# Mutating a nanobody against a response regulatory domain

The target is a response regulatory domain-containing protein from unclassified Elusimicrobiota, possibly just one domain of it.

Target: MEKKLLVIDDNDEYRGLMLQYFSGKGYIVDAVCSGRQGVEKALLGRPDIIILDAMMPRFSGVEVLRELQVDELTSSIPVLLVSGHAFDDGIKTLFCLEPNCADFLPKSADLAPLHRKIEECLSKW

Starting nanobody: QVQLVESGGGLVQAGGSLRLSCAASGRTSSIYAMGWFRQAPGKERESVAAINLGKGTTHYADSVKGRFTISRDNSKNTVYLQMNSLKPEDTAVYYCAALALRPGGGGGYYVYWGQGTQVTVSS

Modelled complex:
Amino acid sequence: MEKKLLVIDDNDEYRGLMLQYFSGKGYIVDAVCSGRQGVEKALLGRPDIIILDAMMPRFSGVEVLRELQVDELTSSIPVLLVSGHAFDDGIKTLFCLEPNCADFLPKSADLAPLHRKIEECLSKW
Amino acid sequence: QVQLVESGGGLVQAGGSLRLSCAASGRTSSIYAMGWFRQAPGKERESVAAINLGKGTTHYADSVKGRFTISRDNSKNTVYLQMNSLKPEDTAVYYCAALALRPGGGGGYYVYWGQGTQVTVSS
Repeated sequence: MEKKLLVIDDNDEYRGLMLQYFSGKGYIVDAVCSGRQGVEKALLGRPDIIILDAMMPRFSGVEVLRELQVDELTSSIPVLLVSGHAFDDGIKTLFCLEPNCADFLPKSADLAPLHRKIEECLSKW
Repeated sequence: QVQLVESGGGLVQAGGSLRLSCAASGRTSSIYAMGWFRQAPGKERESVAAINLGKGTTHYADSVKGRFTISRDNSKNTVYLQMNSLKPEDTAVYYCAALALRPGGGGGYYVYWGQGTQVTVSS
């Protein structure tokens, strides 16, 4: 059965990269440009995993994490936070204080490490 | 702007206890999370404990689980680190940090640091 991936990221170029790469790997990929759209799509689409930009305008990644925890339909979906900003490992703990946050990773044009992490999360969750 | 002031450090014998406090002032309503970090001589700074200021979800480093407890007061402007069963390995400068959301809904985050408080655990 194909796995559903939801990408929530306001960067058009990164969303396009994610869509192309993961669709090519056999995922059903949905991608939205805002946190509000992301929460709505998670409720309706029930993805297997969410890739979430920590640094979105208006409705931040930590606010999306918190919102997803409120509803029973979305609270068990694993979330991987991604950021274009470099943070040390210690600071990452302040971002990922919700139970559904599986990890915090840097954004990269090379999606292979992210792909491996997604597969790890899907095998455990 | 957020200012963080730590207190409660000191010298204690192994097996003893200390309670650290971190008081936040300024635009505290923007703070999402607060945490304690420590840096021992010659080592990199490491996370010790963290708490979100909404639901109160906590995280602990493995080396302190079961011995340290992070908590907050009713105002959510002060966080505490109760340190029990202290070991010489816990000797470090302890820093408070706060993760604050950028006001006005523009996205982004600020990280604020306190000045640090020394904890020394003698054998």

The site combines a hydrophobic stretch of the target (I91, L94, F95, L97), a polar edge (E63, R66, Q69, E98) and the loop from A54 to S60. All three nanobody CDRs reach it, while framework residues F37 and W113 lie against the helix carrying target I91. Numbering is sequential along each chain, not an antibody scheme.

All structures and outcomes here are model predictions, plausible but not experimentally verified. Each candidate is built from and compared with the reference, meaning the best design so far.

## L99T

L99T in CDR3 is predicted to bind far worse. The leucine rests against target L94 and F95, and with threonine the model cannot place the binder reliably. A shorter, more polar side chain probably covers this hydrophobic patch poorly. The starting design remains the reference.

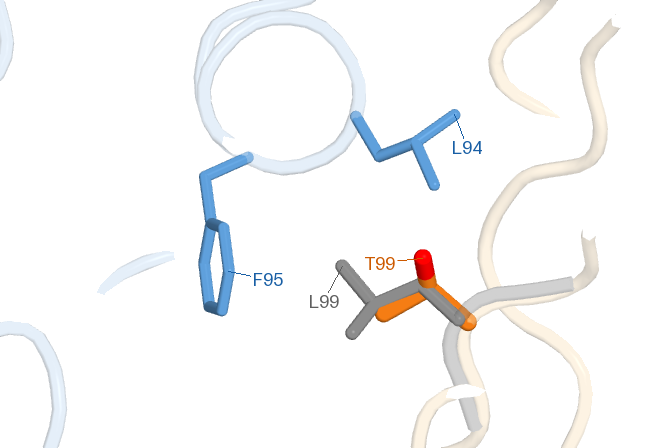
L99T overlaid on the reference pose near target L94 and F95, with the old side chain gray, the new one orange and target residues blue. Each close-up shows one of several predicted models, with close polar atoms joined by dashes; a bond that most other predictions lack is treated as absent in the text.

## T57Y

With T57Y in CDR2, predicted binding is much stronger. Threonine contacts target L97, whereas tyrosine reaches Q69, E98 and P99. The large ring likely covers surface that threonine is too short to span. This candidate becomes the reference.

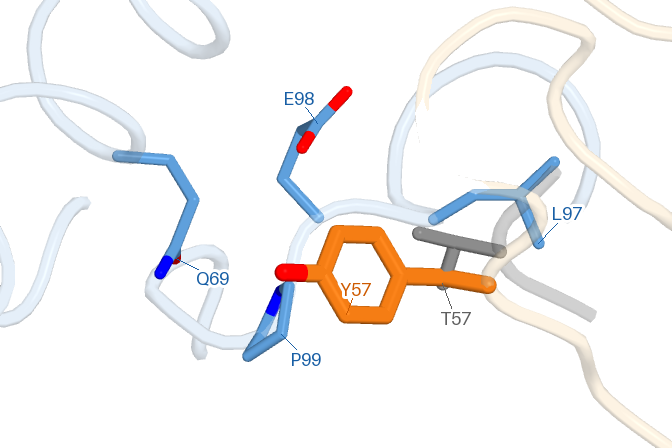
T57Y beside target Q69, L97, E98 and P99.

## N52E/G106S

N52E/G106S is expected to enhance affinity. In CDR2, N52 hydrogen-bonds to target E98; glutamate instead forms a salt bridge with target R66 and still touches L97. That pairing may outweigh the repulsion from nearby E98. CDR3 position 106 only grazes the target loop either way, but its contribution cannot be separated out. Both mutations carry forward.

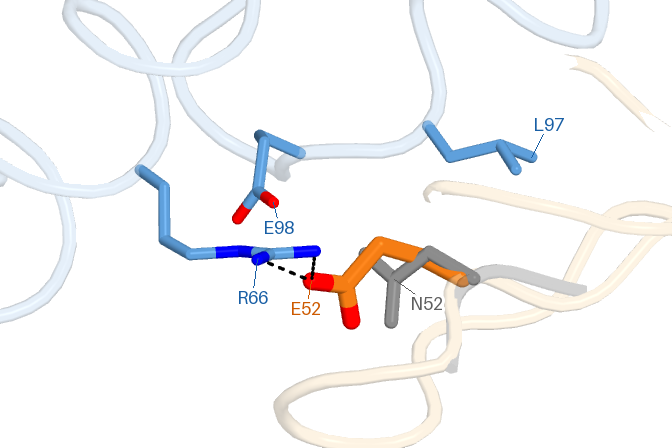
N52E with target R66, L97 and E98.

## K55D/Y57T

Computed binding drops sharply with K55D/Y57T, and no dependable pose emerges. These CDR2 changes remove the tyrosine lying across target Q69, E98 and P99, and reverse the charge of a lysine that skims target V70. Given the earlier T57Y result, losing the ring is a likely cause. The aspartate's share is unknown, and neither change is kept.

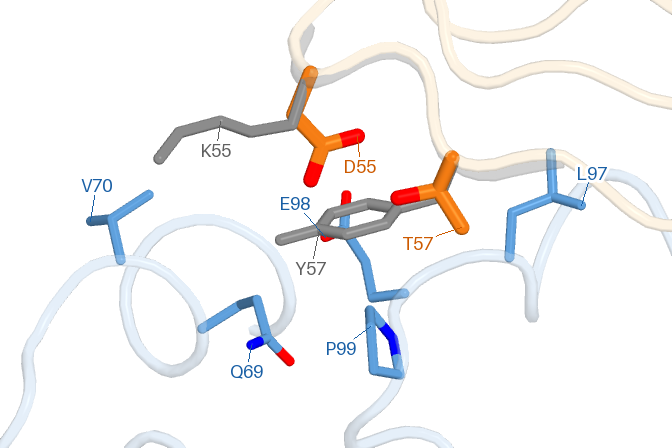
K55D/Y57T overlaid on the reference pose, with target Q69, V70, L97, E98 and P99.

## G54P/V111A

G54P/V111A is expected to hurt considerably. Locally, little changes: CDR2 position 54 still brushes target R66, and CDR3 position 111 still meets target I91. Elsewhere, binder Y57 loses target Q69, and binder Y109 trades its hydrogen bond to the target A54 backbone for one to S60. Proline may strain the loop, or alanine may bury less surface, but the contacts do not settle it.

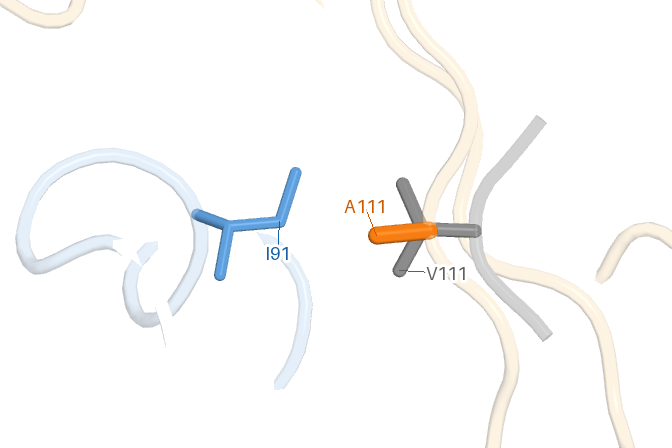
V111A next to target I91.

## Y32R/E52N/L101G

Predicted binding is much weaker for Y32R/E52N/L101G. In CDR1, Y32 lies against target V62 and R66 and hydrogen-bonds to E98. Arginine gains a salt bridge to target E63 but gives up the E98 bond and brings positive charge close to R66. Binder N52 swaps the R66 salt bridge for a hydrogen bond to E98, and glycine at CDR3 position 101 loses leucine's contact with E63. The new ion pair apparently cannot cover these combined costs.

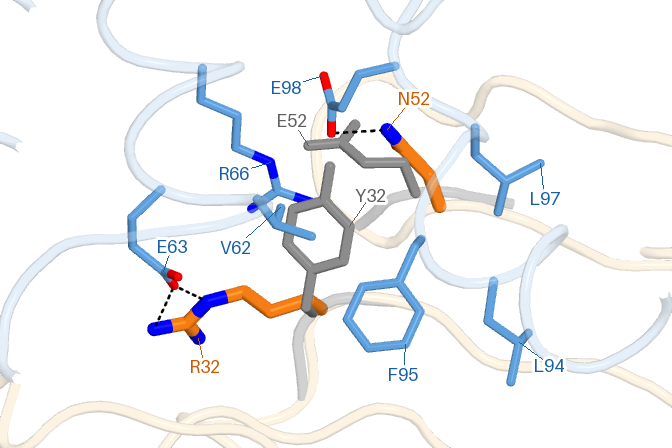
Y32R and E52N among target residues including V62, E63, R66 and E98.

## E52S/L99I/G105A

E52S/L99I/G105A is predicted to bind worse. Serine keeps the contact with target L97 but cannot form the salt bridge to R66. In CDR3, A105 loses glycine's backbone hydrogen bond to target R58, perhaps because that geometry needs glycine's flexibility. Binder I99 still touches target L94 and F95, so the lost polar interactions are the more obvious suspects.

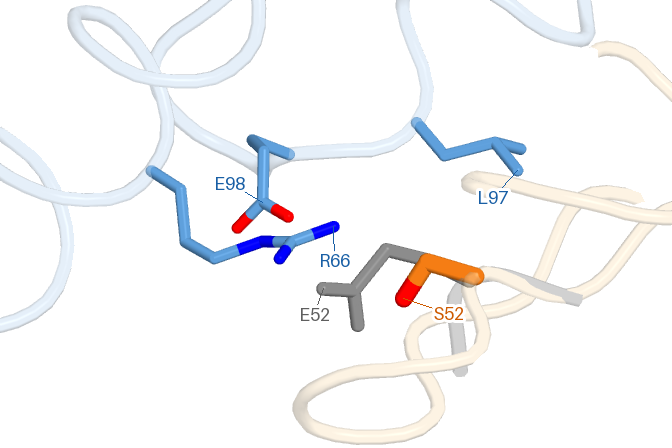
E52S near target R66, L97 and E98.

## M34W/A50V

M34W/A50V is expected to reduce affinity greatly. Valine in CDR2 extends alanine's contact with target L97 to T93 and L94, while CDR1 position 34 hardly reaches the target with either residue. However, binder E52, Y57 and L101 lose contact with target E98, Q69 and E63, respectively. Position 34 usually faces the nanobody core, so bulk there or at 50 may shift the binding surface.

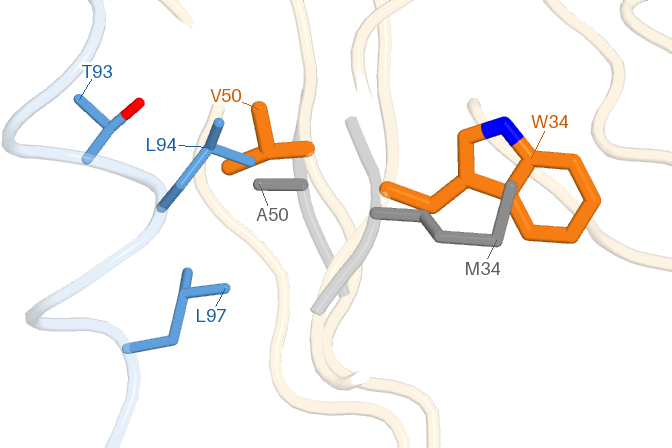
M34W/A50V with target T93, L94 and L97.

## Y109N

With Y109N alone, computed binding goes down. This CDR3 tyrosine nestles among target A54, M55, S60, V62 and F95 and hydrogen-bonds to the target backbone at A54, G61 and V62. Asparagine retains only the M55 contact. It can form hydrogen bonds too, but presumably lacks the reach and ring surface this spot needs.

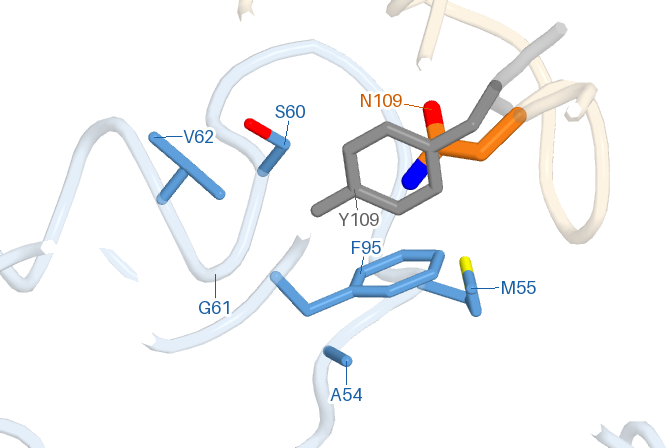
Y109N amid target A54, M55, S60, G61, V62 and F95.

## Y32R/E52N/Y57T

Y32R/E52N/Y57T is predicted to bind far worse. Binder R32 again pairs with target E63 while sitting near the like-charged R66, and N52 again forfeits the salt bridge. Binder T57 only skims target L97, giving up tyrosine's broad contact. L101 is intact this time, so keeping that leucine is not enough to offset these changes.

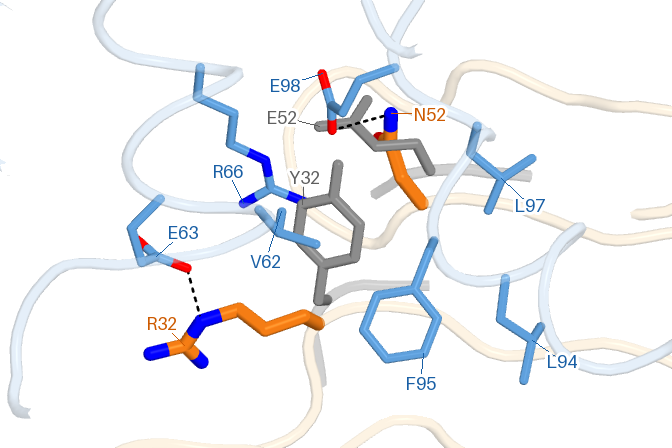
Y32R and E52N facing target V62, E63, R66, L97 and E98.

## G35Y/G107W

For G35Y/G107W, predicted binding is far weaker, and the binder has no reliable placement. G35 in CDR1 lies at the edge of target L94, and G107 in CDR3 runs lightly along the target loop around P57. Large aromatics may not fit at one or both sites, though without a trustworthy pose that is a guess.

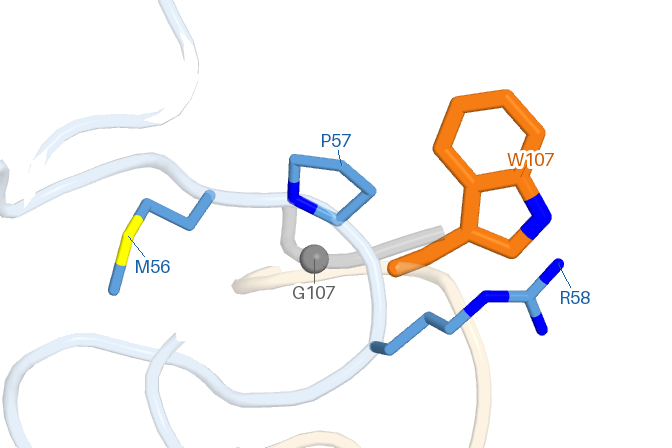
G107W by target M56, P57 and R58.

## L53F/K55R

L53F/K55R in CDR2 leaves computed binding about the same. Phenylalanine just reaches target R66 where leucine has no stable contact, and arginine sits more firmly against target V70 than lysine does. Meanwhile, binder A33 loses target L94, and binder Y109 fits less closely against target A54. Small gains and losses may cancel, and the reference stays unchanged.

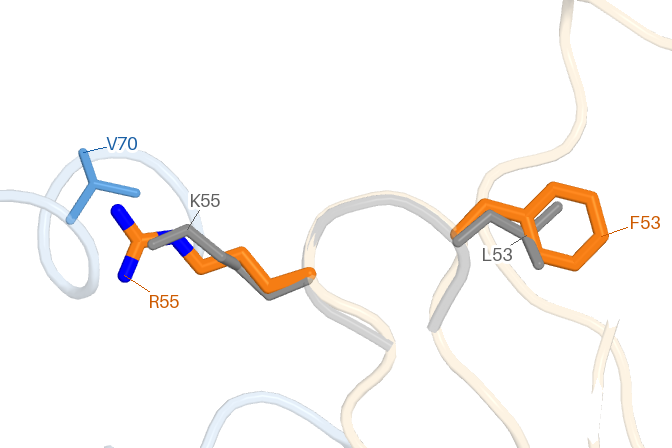
L53F/K55R with target V70.

## A33S/A50S/G107R

A33S/A50S/G107R is expected to help. Both alanines make only nonpolar contacts, whereas S33 in CDR1 hydrogen-bonds to the backbone of target L94, and S50 in CDR2 bonds to that of T93 while still touching L97. In CDR3, R107 replaces glycine's glancing contacts with a salt bridge to target D10, a hydrogen bond to the M55 backbone and close contact with M55 and P57.

Each new side chain finds a polar partner, which plausibly explains the gain, although none is tested alone. All three enter the reference.

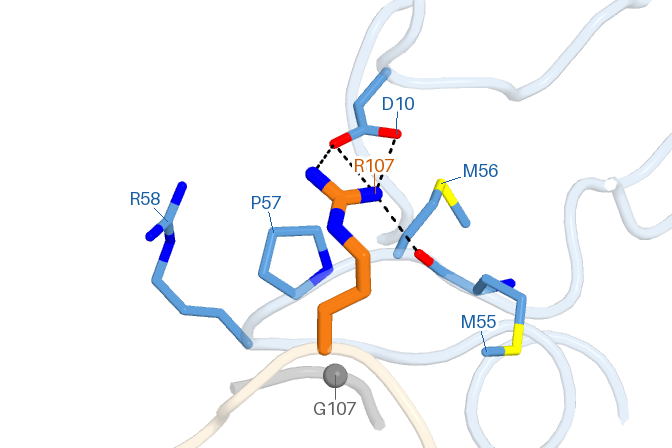
G107R with target D10, M55, M56, P57 and R58.

## G54L/G105L

Predicted binding is weaker with G54L/G105L. The leucines lean against target R66 and R58, respectively, but the backbone hydrogen bond from binder position 105 to R58 disappears, as it does with alanine. Binder K55 and Y57 also lose the hydrogen bonds they make to target Q69 in the reference. The added nonpolar contact seems a poor exchange.

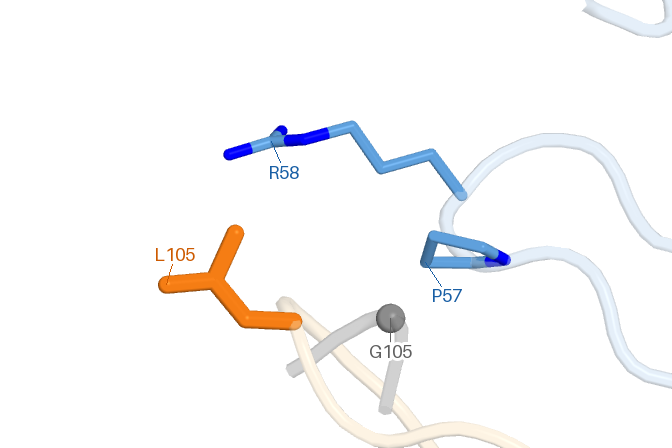
G105L near target P57 and R58, with the reference binder overlaid on the candidate's pose.

## G54L/K55R/V111F

G54L/K55R/V111F is expected to reduce affinity. Binder F111 extends valine's contact with target I91 to F87, L94 and F95, and L54 again meets target R66. Yet R55 loses lysine's hydrogen bond to the target Q69 backbone, and binder Y57 loses Q69 altogether. Both candidates containing G54L lose these bonds, which suggests that leucine disturbs CDR2. The effect of F111 itself remains unresolved.

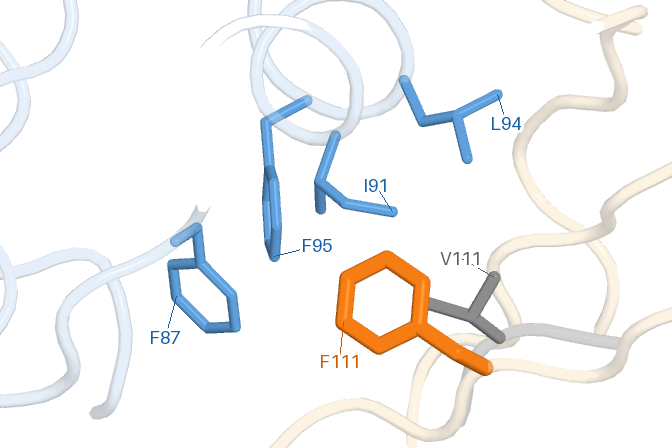
V111F among target F87, I91, L94 and F95.

## S50P/Y57F/S106N

Computed binding falls with S50P/Y57F/S106N. Proline touches target T93 and L97 but lacks serine's hydrogen bond. Phenylalanine still covers target L97, E98 and P99 but, without tyrosine's hydroxyl, loses Q69. Binder position 106 goes from grazing target P57 to no stable contact. The missing hydroxyls at 50 and 57 are the likeliest explanation, and the reference stands.

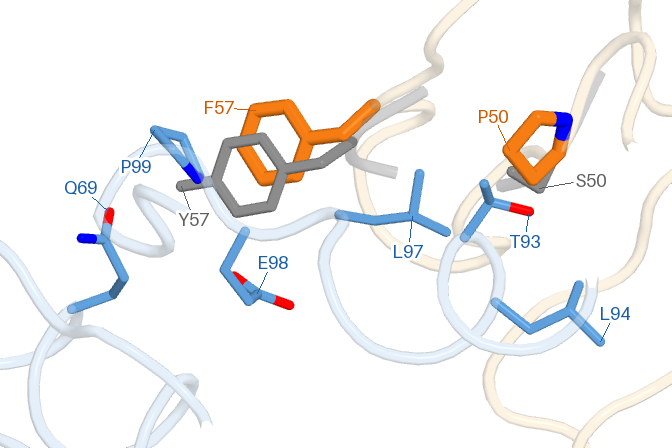
S50P and Y57F with target Q69, T93, L94, L97, E98 and P99.

## The final design and what the target wants

The best design is A33S/A50S/N52E/T57Y/G106S/G107R. It is predicted to bind far better than the start, with a confidently modelled interface.

Final nanobody: QVQLVESGGGLVQAGGSLRLSCAASGRTSSIYSMGWFRQAPGKERESVASIELGKGYTHYADSVKGRFTISRDNSKNTVYLQMNSLKPEDTAVYYCAALALRPGGSRGYYVYWGQGTQVTVSS

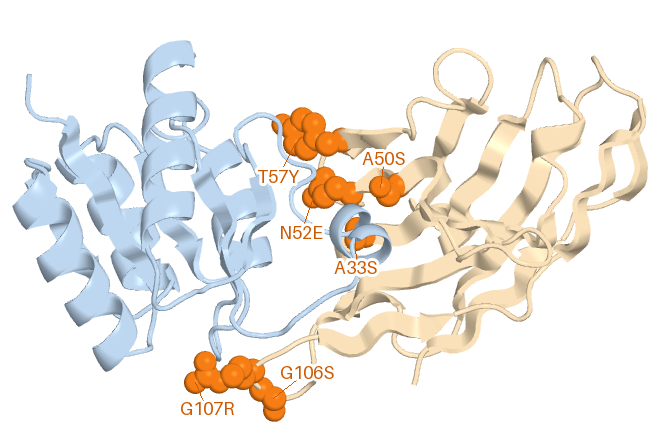
The whole final complex, with the target pale blue, the binder pale orange and side chains that differ from the start as orange spheres.

The predictions favor a hydrophobic center, with binder F37, L99, V111 and W113 covering target I91, L94 and F95, flanked by tyrosines that supply both ring surface and hydrogen bonds. Single mutations give the clearest evidence: leucine over threonine at 99, tyrosine over threonine at 57, and tyrosine over asparagine at 109.

Around that center, the predictions favor matched polar partners, though this evidence comes from combined mutations. That means glutamate at binder 52 for target R66, arginine at 107 for target D10, tyrosine at 32 for target E98, and small serines at 33 and 50 for the target's helix backbone.

They disfavor combinations that put arginine at binder 32 beside target R66, add bulk around binder 34 and 35, or replace the binder's glycines at 54 and 105. Extra contact surface tends not to improve predicted binding when it costs the existing hydrogen bonds to target Q69 or R58.